Substitutions in a minibinder against ribosomal-protein-alanine N-acetyltransferase

The target is ribosomal-protein-alanine N-acetyltransferase.

Target sequence: MVKIEIRKAENSDLRDIANIWRRNIKTINTASDIARLYHYFKKYFLIAVIHKEKDRGKEEHGQGYDGYDVIGFVAGAVKDGHGHVSGIAVEREYRRKGIGSSLLRRLYEEFYNDGFERVTLEVRKSNKEAIRFYERQGFKPAFVIHGYYADGEDAIVYEKRFTFTDENPISHGKEGRVDGS

Starting binder sequence: MSEEELLKKIDELLEKIKGLSEEEKIEEIKKFAKEIGIDELRKFQENNPEIAEKLFELQKESGYYEPFF

The two are predicted to dock like this:
């Protein structure tokens, strides 16, 4: 059984993140652009890794001497008082296994623990697979930005607010305290 | 346009978007990117570290991390 690990990204993962980003998300961001985003928002960059099949026996107890493949990532950021998903992708052969959901869940935890109450993202109007995924994750459409992407495609802005009814409820018994401001 | 003109426009845009709503900030950045041209912004970004840093500052202030670059 292949085991998938979700963890925070490190500097050594940046090239893999950039390659997955450029393979799976229509973008003109360079590796340098992605590295710049990472250096400002490190705690919001998470990766999904898998031990490679070259580990044909258990070489030993998982100190990574057989290496990892990065098979997915989420890149979070912060904008004007809330969280932002700047990029998320899972390699095609690993989709529909809950990896994207796990990446987002870990990102929500980071945002929530830092006091953010909501997260937004943009998705290409044509990307129906991503739209279905975000809607299953509890995101709701907020508005459309015409010509948002470099090639002129429209974006739908999606928003998710953290509550106890989210898939990642946080029990702290202080709901309704300190709310606005 | 010159690098100096672009730097000035970025500084003006940074000031202009302060206090705007999220949607308004994105609209202003779209107008800026359309005015300059995405390919030209990319050329400047690749060839001038000061411009690259200022464009990233604009991304941080707006939260618009998709690629006008």
């Amino acid at each position: 059984m292949v085991k998938i690990e979700i963890r925070k990204a490190e500097n050594s993962d940046l090239r893999d993140i950039a390659n997955i980003w450029r393979r799976n998300i229509k973008t003109i961001n360079t590796a340098s652009d992605i590295a710049r985003l990472y250096h400002y928002f490190k705690k919001y960059f998470l990766i999904a890794v898998i031990h490679k099949e070259k580990d044909r026996g258990k070489e030993e107890h998982g100190q990574g001497y057989d290496g990892y493949d990065v098979i997915g990532f989420v890149a979070g950021a912060v904008k004007d008082g809330h969280g932002h998903v700047s990029g998320i992708a899972v390699e095609r052969e690993y989709r529909r296994k809950g990896i994207g959901s796990s990446l987002l869940r870990r990102l929500y935890e980071e945002f929530y623990n830092d006091g953010f109450e909501r997260v937004t993202l943009e998705v290409r109007k044509s990307n129906k697979e991503a739209i279905r995924f975000y809607e299953r994750q509890g995101f709701k459409p907020a508005f459309v930005i015409h010509g948002y992407y470099a090639d002129g495609e429209d974006a739908i802005v999606y928003e998710k607010r953290f509550t106890f009814t989210d898939e990642n409820p946080i029990s702290h018994g202080k709901e309704g305290r300190v709310d606005g401001s | 346009m010159s690098e100096e003109e672009l730097l000035k426009k970025i500084d003006e845009l940074l000031e202009k978007i302060k206090g705007l709503s999220e949607e308004e900030k994105i609209e202003e950045i779209k107008k800026f990117a359309k005015e300059i041209g995405i390919d030209e912004l990319r050329k400047f970004q690749e060839n001038n570290p000061e411009i690259a840093e200022k464009l990233f500052e604009l991304q941080k202030e707006s939260g618009y991390y998709e690629p006008f670059f």

Every structure and binding outcome here is a computed prediction, not a measurement.

1. Problem: True or false: changing binder Glu23 to Lys and Tyr65 to Ser strengthens predicted binding. Solution: True, by a wide margin, and this becomes the running best. In helix 2, Glu23 has no steady partner, whereas Lys23 lies against target Phe143 and Ile145. In the binder's tail loop, Tyr65 touches target Leu37, Phe41 and Ala77, while the smaller Ser65 hydrogen bonds to target Asn29 and Glu122. The whole binder shifts, perhaps because the tail can settle differently, but neither substitution can be credited alone.

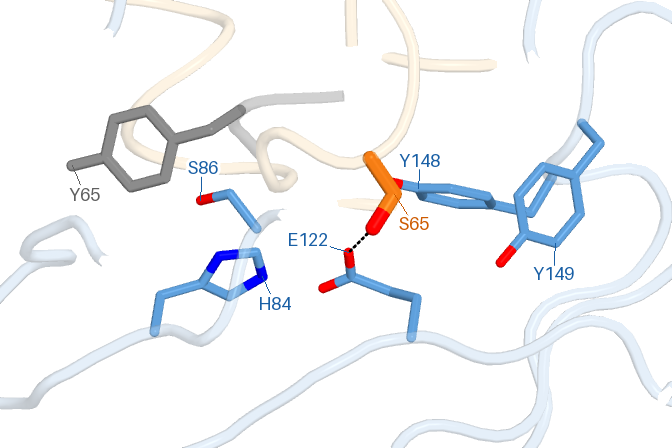
Binder Tyr65 to Ser near target His84, Ser86, Glu122, Tyr148 and Tyr149, with the old binder overlaid on the new pose (old side chain gray, new orange, target residues blue). In every panel, a dashed line is a polar contact in that particular model; only those that persist from model to model count as bonds in the text.

2. Problem: Determine whether changing binder Glu53 to Leu and Phe56 to Ile retains, exceeds or falls short of the running best's predicted binding. Solution: It falls far short. In helix 4, Glu53 hydrogen bonds to target Tyr40, and Phe56 rests on target Leu37, Tyr40 and Phe41. The variant cannot be placed reliably. Leucine's side chain cannot hydrogen bond and isoleucine has no ring, so either may be responsible.

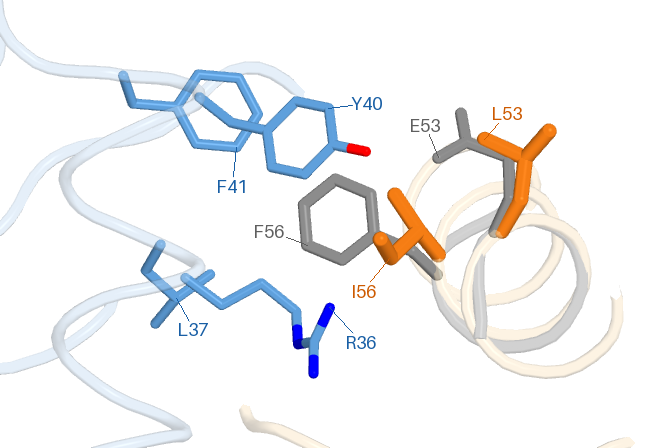
Binder Glu53 to Leu and Phe56 to Ile, overlaid on the earlier pose near target Arg36, Leu37, Tyr40 and Phe41.

3. Problem: Gain, loss or no change from binder Ile26 to Tyr? Solution: A predicted gain, and it is carried forward. From helix 2, Ile26 touches target Phe143, Ile145 and Tyr148. Tyrosine keeps these, reaches target Val157 and hydrogen bonds to target Lys79 and Glu122. A ring tipped with a hydroxyl seems well suited to this hydrophobic patch with its charged border. The binder's tail also gains backbone hydrogen bonds to target Glu122 and Tyr148.

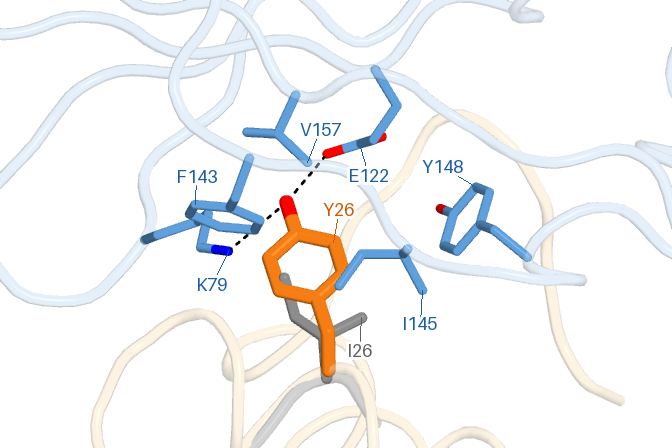
Binder Ile26 to Tyr among target Lys79, Glu122, Phe143, Ile145, Tyr148 and Val157.

4. Problem: Predict the effect of binder Glu22 to Asn on complex formation. Solution: It is predicted to be strongly disfavoured. Glu22, in helix 2, forms salt bridges with target Lys79 and Arg118, hydrogen bonds to target His82 and touches target Phe143. With asparagine, no dependable arrangement emerges. The shorter, neutral side chain probably cannot replace an acid at this basic patch.

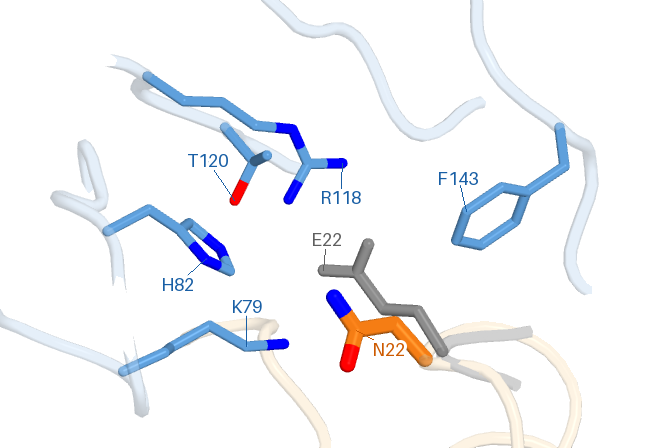
Binder Glu22 to Asn, overlaid on the earlier pose near target Lys79, His82, Arg118 and Phe143.

5. Problem: True or false: binder Arg42 to Gln improves predicted binding. Solution: False; it is expected to weaken. Arg42, in helix 3, makes a salt bridge with target Asp33, while glutamine finds no lasting contact. The missing positive charge is the likely cause, and arginine stays.

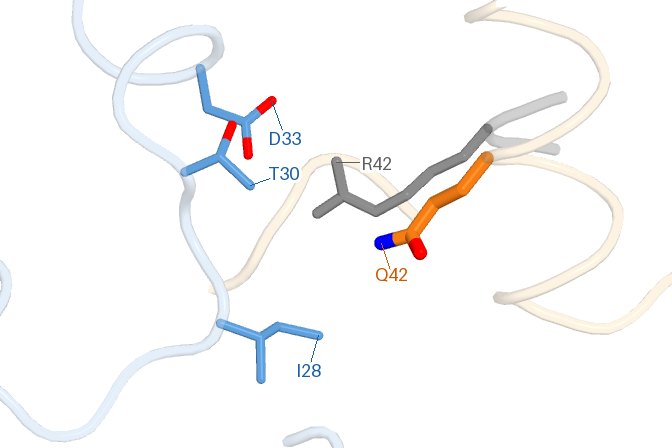
Binder Arg42 to Gln beside target Ile28, Thr30 and Asp33.

6. Problem: Does the binder with Phe56 to Met retain, exceed or fall short of the running best's predicted binding? Solution: It falls far short. Phe56 nestles against target Arg36, Leu37, Tyr40 and Phe41, and the methionine variant's position is uncertain. Methionine is hydrophobic but flexible, which suggests that this partly aromatic surface prefers a flat, rigid ring. Isoleucine in round 2 fits that reading.

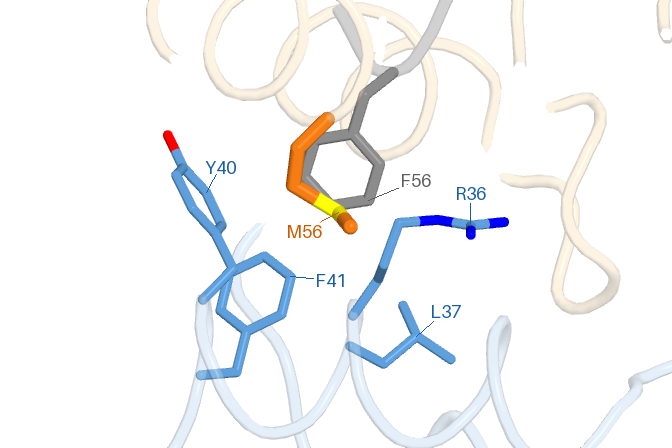
Binder Phe56 to Met beside target Arg36, Leu37, Tyr40 and Phe41.

7. Problem: Gain, loss or no change from binder Glu61 to Tyr with Tyr64 to Phe? Solution: A predicted gain, and both join the running best. In helix 4, Glu61 sits near the like charge of target Asp80, whereas neutral Tyr61 rests against that residue. In the tail, Phe64 keeps tyrosine's contacts with target Leu37, Phe41, Ala77, Lys79 and His84, but gives up target Ser86 and a hydrogen bond to the target's Val78 backbone. Relief of repulsion is a plausible reason, although the two effects are not separated.

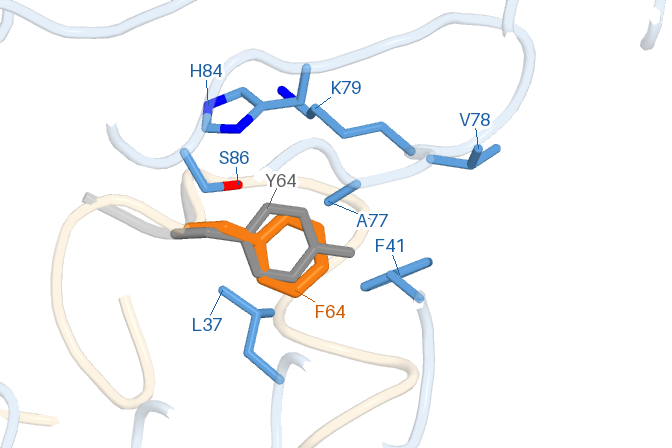
Binder Tyr64 to Phe among target Leu37, Phe41, Ala77, Val78, Lys79, His84 and Ser86.

8. Problem: Predict how binder Lys30 to Arg and Phe64 to Leu affect complex formation. Solution: It is predicted to be essentially unaffected, and the running best stands. In helix 2, Lys30 hydrogen bonds to the target backbone at Tyr148, and arginine extends this to target Gly147 and Tyr149. Leu64 still touches target Leu37, Lys79 and His84 but loses Phe41 and Ala77. Both substitutions may be harmless, or a gain may offset a loss.

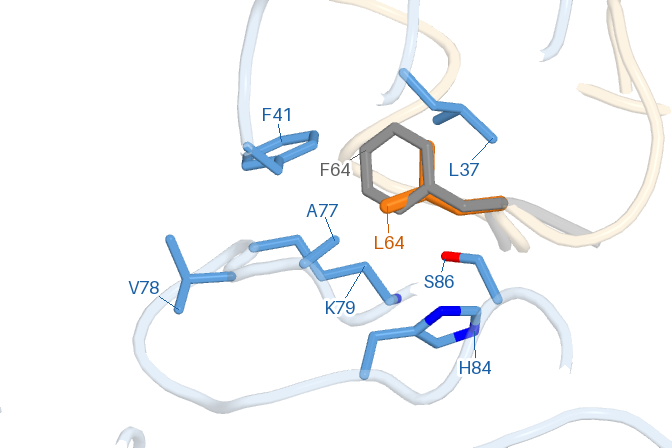
Binder Phe64 to Leu among target Leu37, Phe41, Ala77, Lys79 and His84.

9. Problem: True or false: binder Glu66 to Tyr with Pro67 to Thr strengthens predicted binding. Solution: False; modelled binding gets much weaker. In the tail, Glu66 hydrogen bonds to target Thr27 and the Ile28 backbone and touches target Tyr148 and Tyr149, while Pro67 meets target Ile28, Asn29 and Asp33. The replacements roughly trade sides, with Tyr66 on target Asp33 and Thr67 on target Tyr148. Losing the carboxylate, proline's rigidity or both may rearrange the tail.

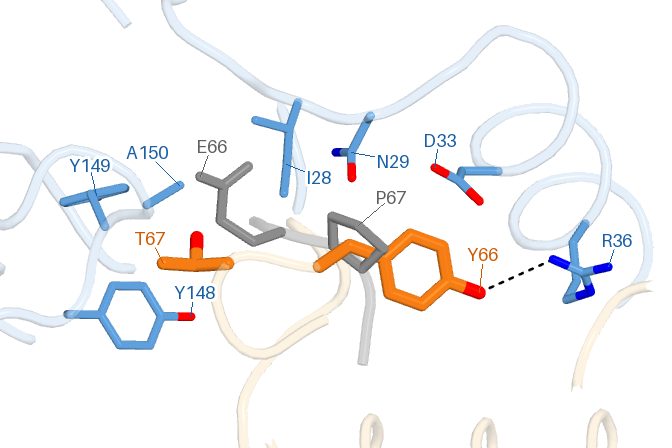
Binder Glu66 to Tyr and Pro67 to Thr near target Ile28, Asn29, Asp33, Tyr148 and Tyr149.

10. Problem: Determine whether binder Glu22 to Tyr retains, exceeds or falls short of the running best's predicted binding. Solution: It falls well short. Tyrosine touches target Lys79, Phe143 and Val157 and hydrogen bonds to target Glu122, but glutamate's salt bridge to target Arg118 disappears, and binder Lys30, Phe64 and Ser65 lose contacts too. Together with round 4, this suggests that charge matters more here than added surface.

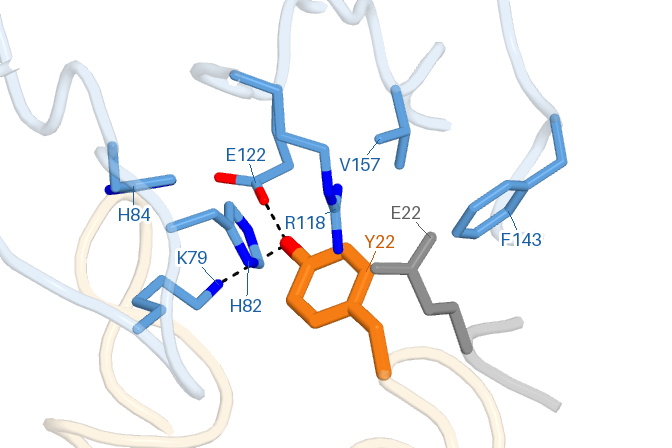
Binder Glu22 to Tyr near target Lys79, Arg118, Glu122, Phe143 and Val157.

11. Problem: Gain, loss or no change from binder Glu53 to Trp with Glu66 to Leu? Solution: A large predicted loss. Trp53 leans on target Tyr40, which Glu53 now only grazes. Leu66, however, has no stable contact, forfeiting glutamate's hydrogen bonds to target Thr27 and Ile28. Losing that polar anchor may outweigh the added packing, though tryptophan could also do harm.

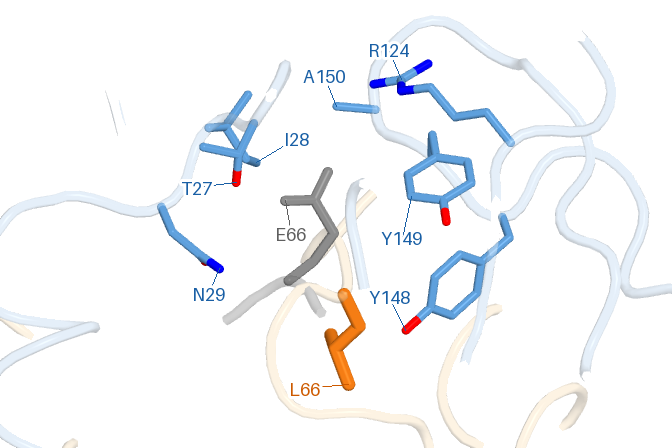
Binder Glu66 to Leu near target Thr27, Ile28, Asn29, Tyr148 and Tyr149.

12. Problem: Predict the effect of binder Lys23 to Thr and Arg42 to Gln on complex formation. Solution: It is predicted to be heavily disfavoured. Lys23 lies along target Phe143 and Ile145 and Arg42 pairs with target Asp33, but the variant yields no trustworthy structure of the complex. Gln42 alone costs less in round 5, on an earlier design, so the short threonine may add to the damage.

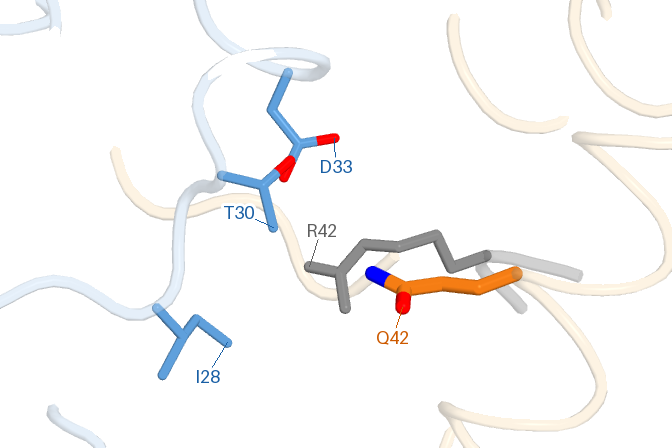
Binder Arg42 to Gln with target Ile28, Thr30 and Asp33.

13. Problem: True or false: binder Lys23 to Glu with Ser65 to Arg tightens predicted binding. Solution: False; it is computed to be far weaker. Glu23 keeps target Phe143 but loses Ile145. Ser65 hydrogen bonds to target Asn29 and Glu122, whereas Arg65 merely brushes target Asn29 and Tyr148. Arginine might seem a natural partner for that target glutamate, yet no salt bridge forms, possibly for lack of room. Either substitution could contribute.

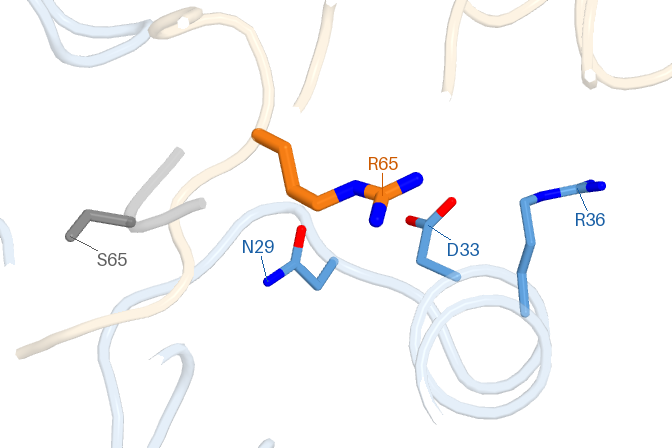
Binder Ser65 to Arg near target Asn29, Asp33 and Arg36, with the old binder overlaid on the new pose.

14. Problem: Does the binder with Phe56 to Leu and Glu66 to Lys retain, exceed or fall short of the running best's predicted binding? Solution: It falls far short. Leucine removes the ring that meets target Tyr40 and Phe41, and lysine reverses the charge beside target Thr27 and Ile28. The variant's placement is too uncertain to show new contacts, so both remain possible causes.

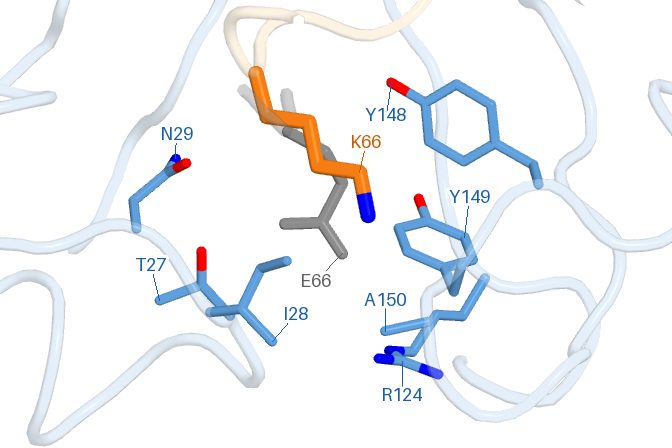
Binder Glu66 to Lys near target Thr27, Ile28, Arg124, Tyr148 and Tyr149.

15. Problem: Gain, loss or no change from binder Phe64 to Tyr with Glu66 to His? Solution: A predicted loss. Tyr64 keeps phenylalanine's contacts and regains its hydrogen bond to the target's Val78 backbone. His66 stays on target Tyr148 and Tyr149 but lets go of Thr27 and Ile28. That makes histidine the likelier cause, although the pairing leaves this unproven.

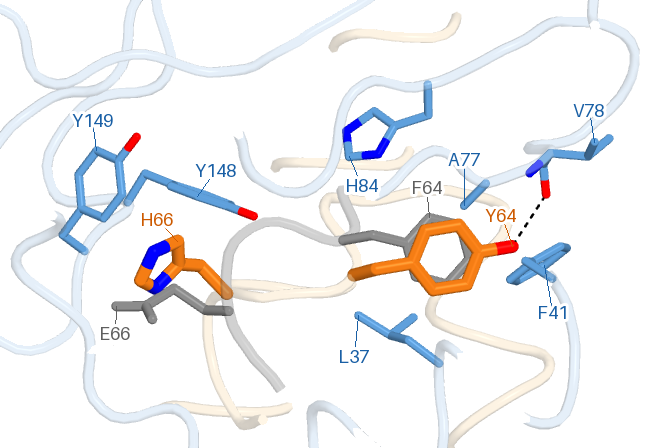
Binder Phe64 to Tyr and Glu66 to His near target Leu37, Phe41, Val78, Tyr148 and Tyr149.

16. Problem: Predict how binder Ser62 to Val and Glu66 to Lys affect complex formation. Solution: It is predicted to be strongly disfavoured. In the binder's tail, the backbone hydrogen bond from position 62 moves from target Lys79 to target Tyr148. Lys66 touches target Tyr148 and Tyr149 but loses the bonds to Thr27 and Ile28, plausibly because its side chain cannot accept hydrogen bonds as glutamate does. Valine's share of the loss is unknown.

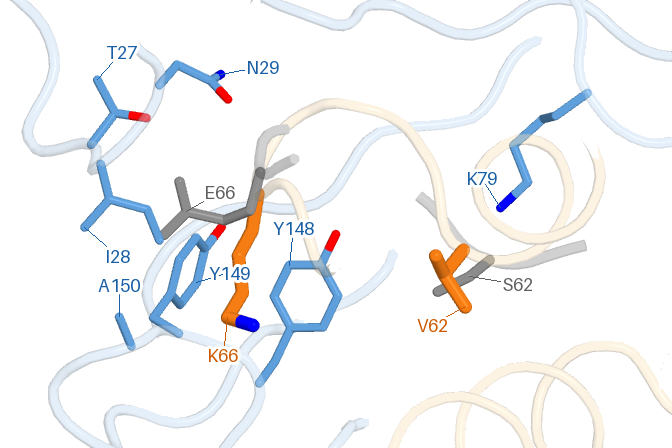
Binder Ser62 to Val and Glu66 to Lys near target Thr27, Ile28, Lys79, Tyr148 and Tyr149.

17. Problem: True or false: binder Glu22 to Tyr with Ser65 to Asn strengthens predicted binding. Solution: False; it is expected to be much weaker. The running best has Glu22 paired with target Arg118 and Ser65 bonded to target Asn29 and Glu122, while the variant finds no convincing fit. Tyr22 alone causes a large loss in round 10, so little can be concluded about asparagine.

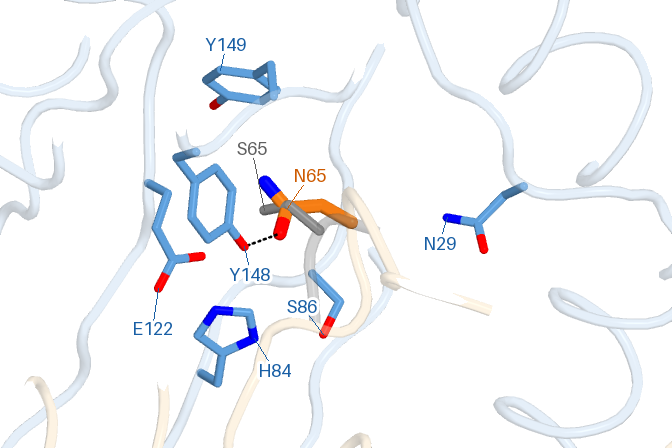
Binder Ser65 to Asn near target Asn29, His84, Ser86, Glu122, Tyr148 and Tyr149.

The overall best is the design from round 7, carrying Glu23 to Lys, Ile26 to Tyr, Glu61 to Tyr, Tyr64 to Phe and Tyr65 to Ser. It is predicted to bind far better than the starting design, and its interface is modelled with confidence.

Final binder sequence: MSEEELLKKIDELLEKIKGLSEKEKYEEIKKFAKEIGIDELRKFQENNPEIAEKLFELQKYSGFSEPFF

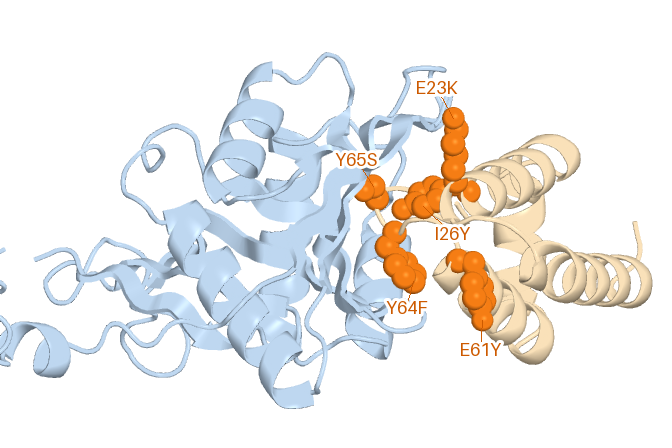
The final complex, with the target pale blue, the binder pale orange and side chains that differ from the start as orange spheres.

What does this target want from a binder? The single substitutions give the firmest answers. The predictions favour an acid at binder position 22 facing target Arg118, and a tyrosine at 26 that covers the patch around target Phe143 while bonding to target Lys79 and Glu122. They also favour a positive charge at binder position 42 opposite target Asp33, and phenylalanine at 56 against target Tyr40 and Phe41.

Paired substitutions give more tentative advice. The predictions favour lysine at binder position 23 along target Phe143 and Ile145, a neutral tyrosine at 61 beside target Asp80, and a hydrophobic side chain at 64 near target Leu37. Further along the binder's tail, they favour a small serine at 65 for target Glu122, glutamate at 66 for target Thr27 and Ile28, and proline at 67.

The predictions argue against neutralising binder Glu22 or Arg42, removing the ring of binder Phe56 and, less directly, placing bulk at 65 or replacing Glu66. New contacts, as in rounds 10 and 11, do not appear to compensate for the loss of a well-placed salt bridge or hydrogen bond.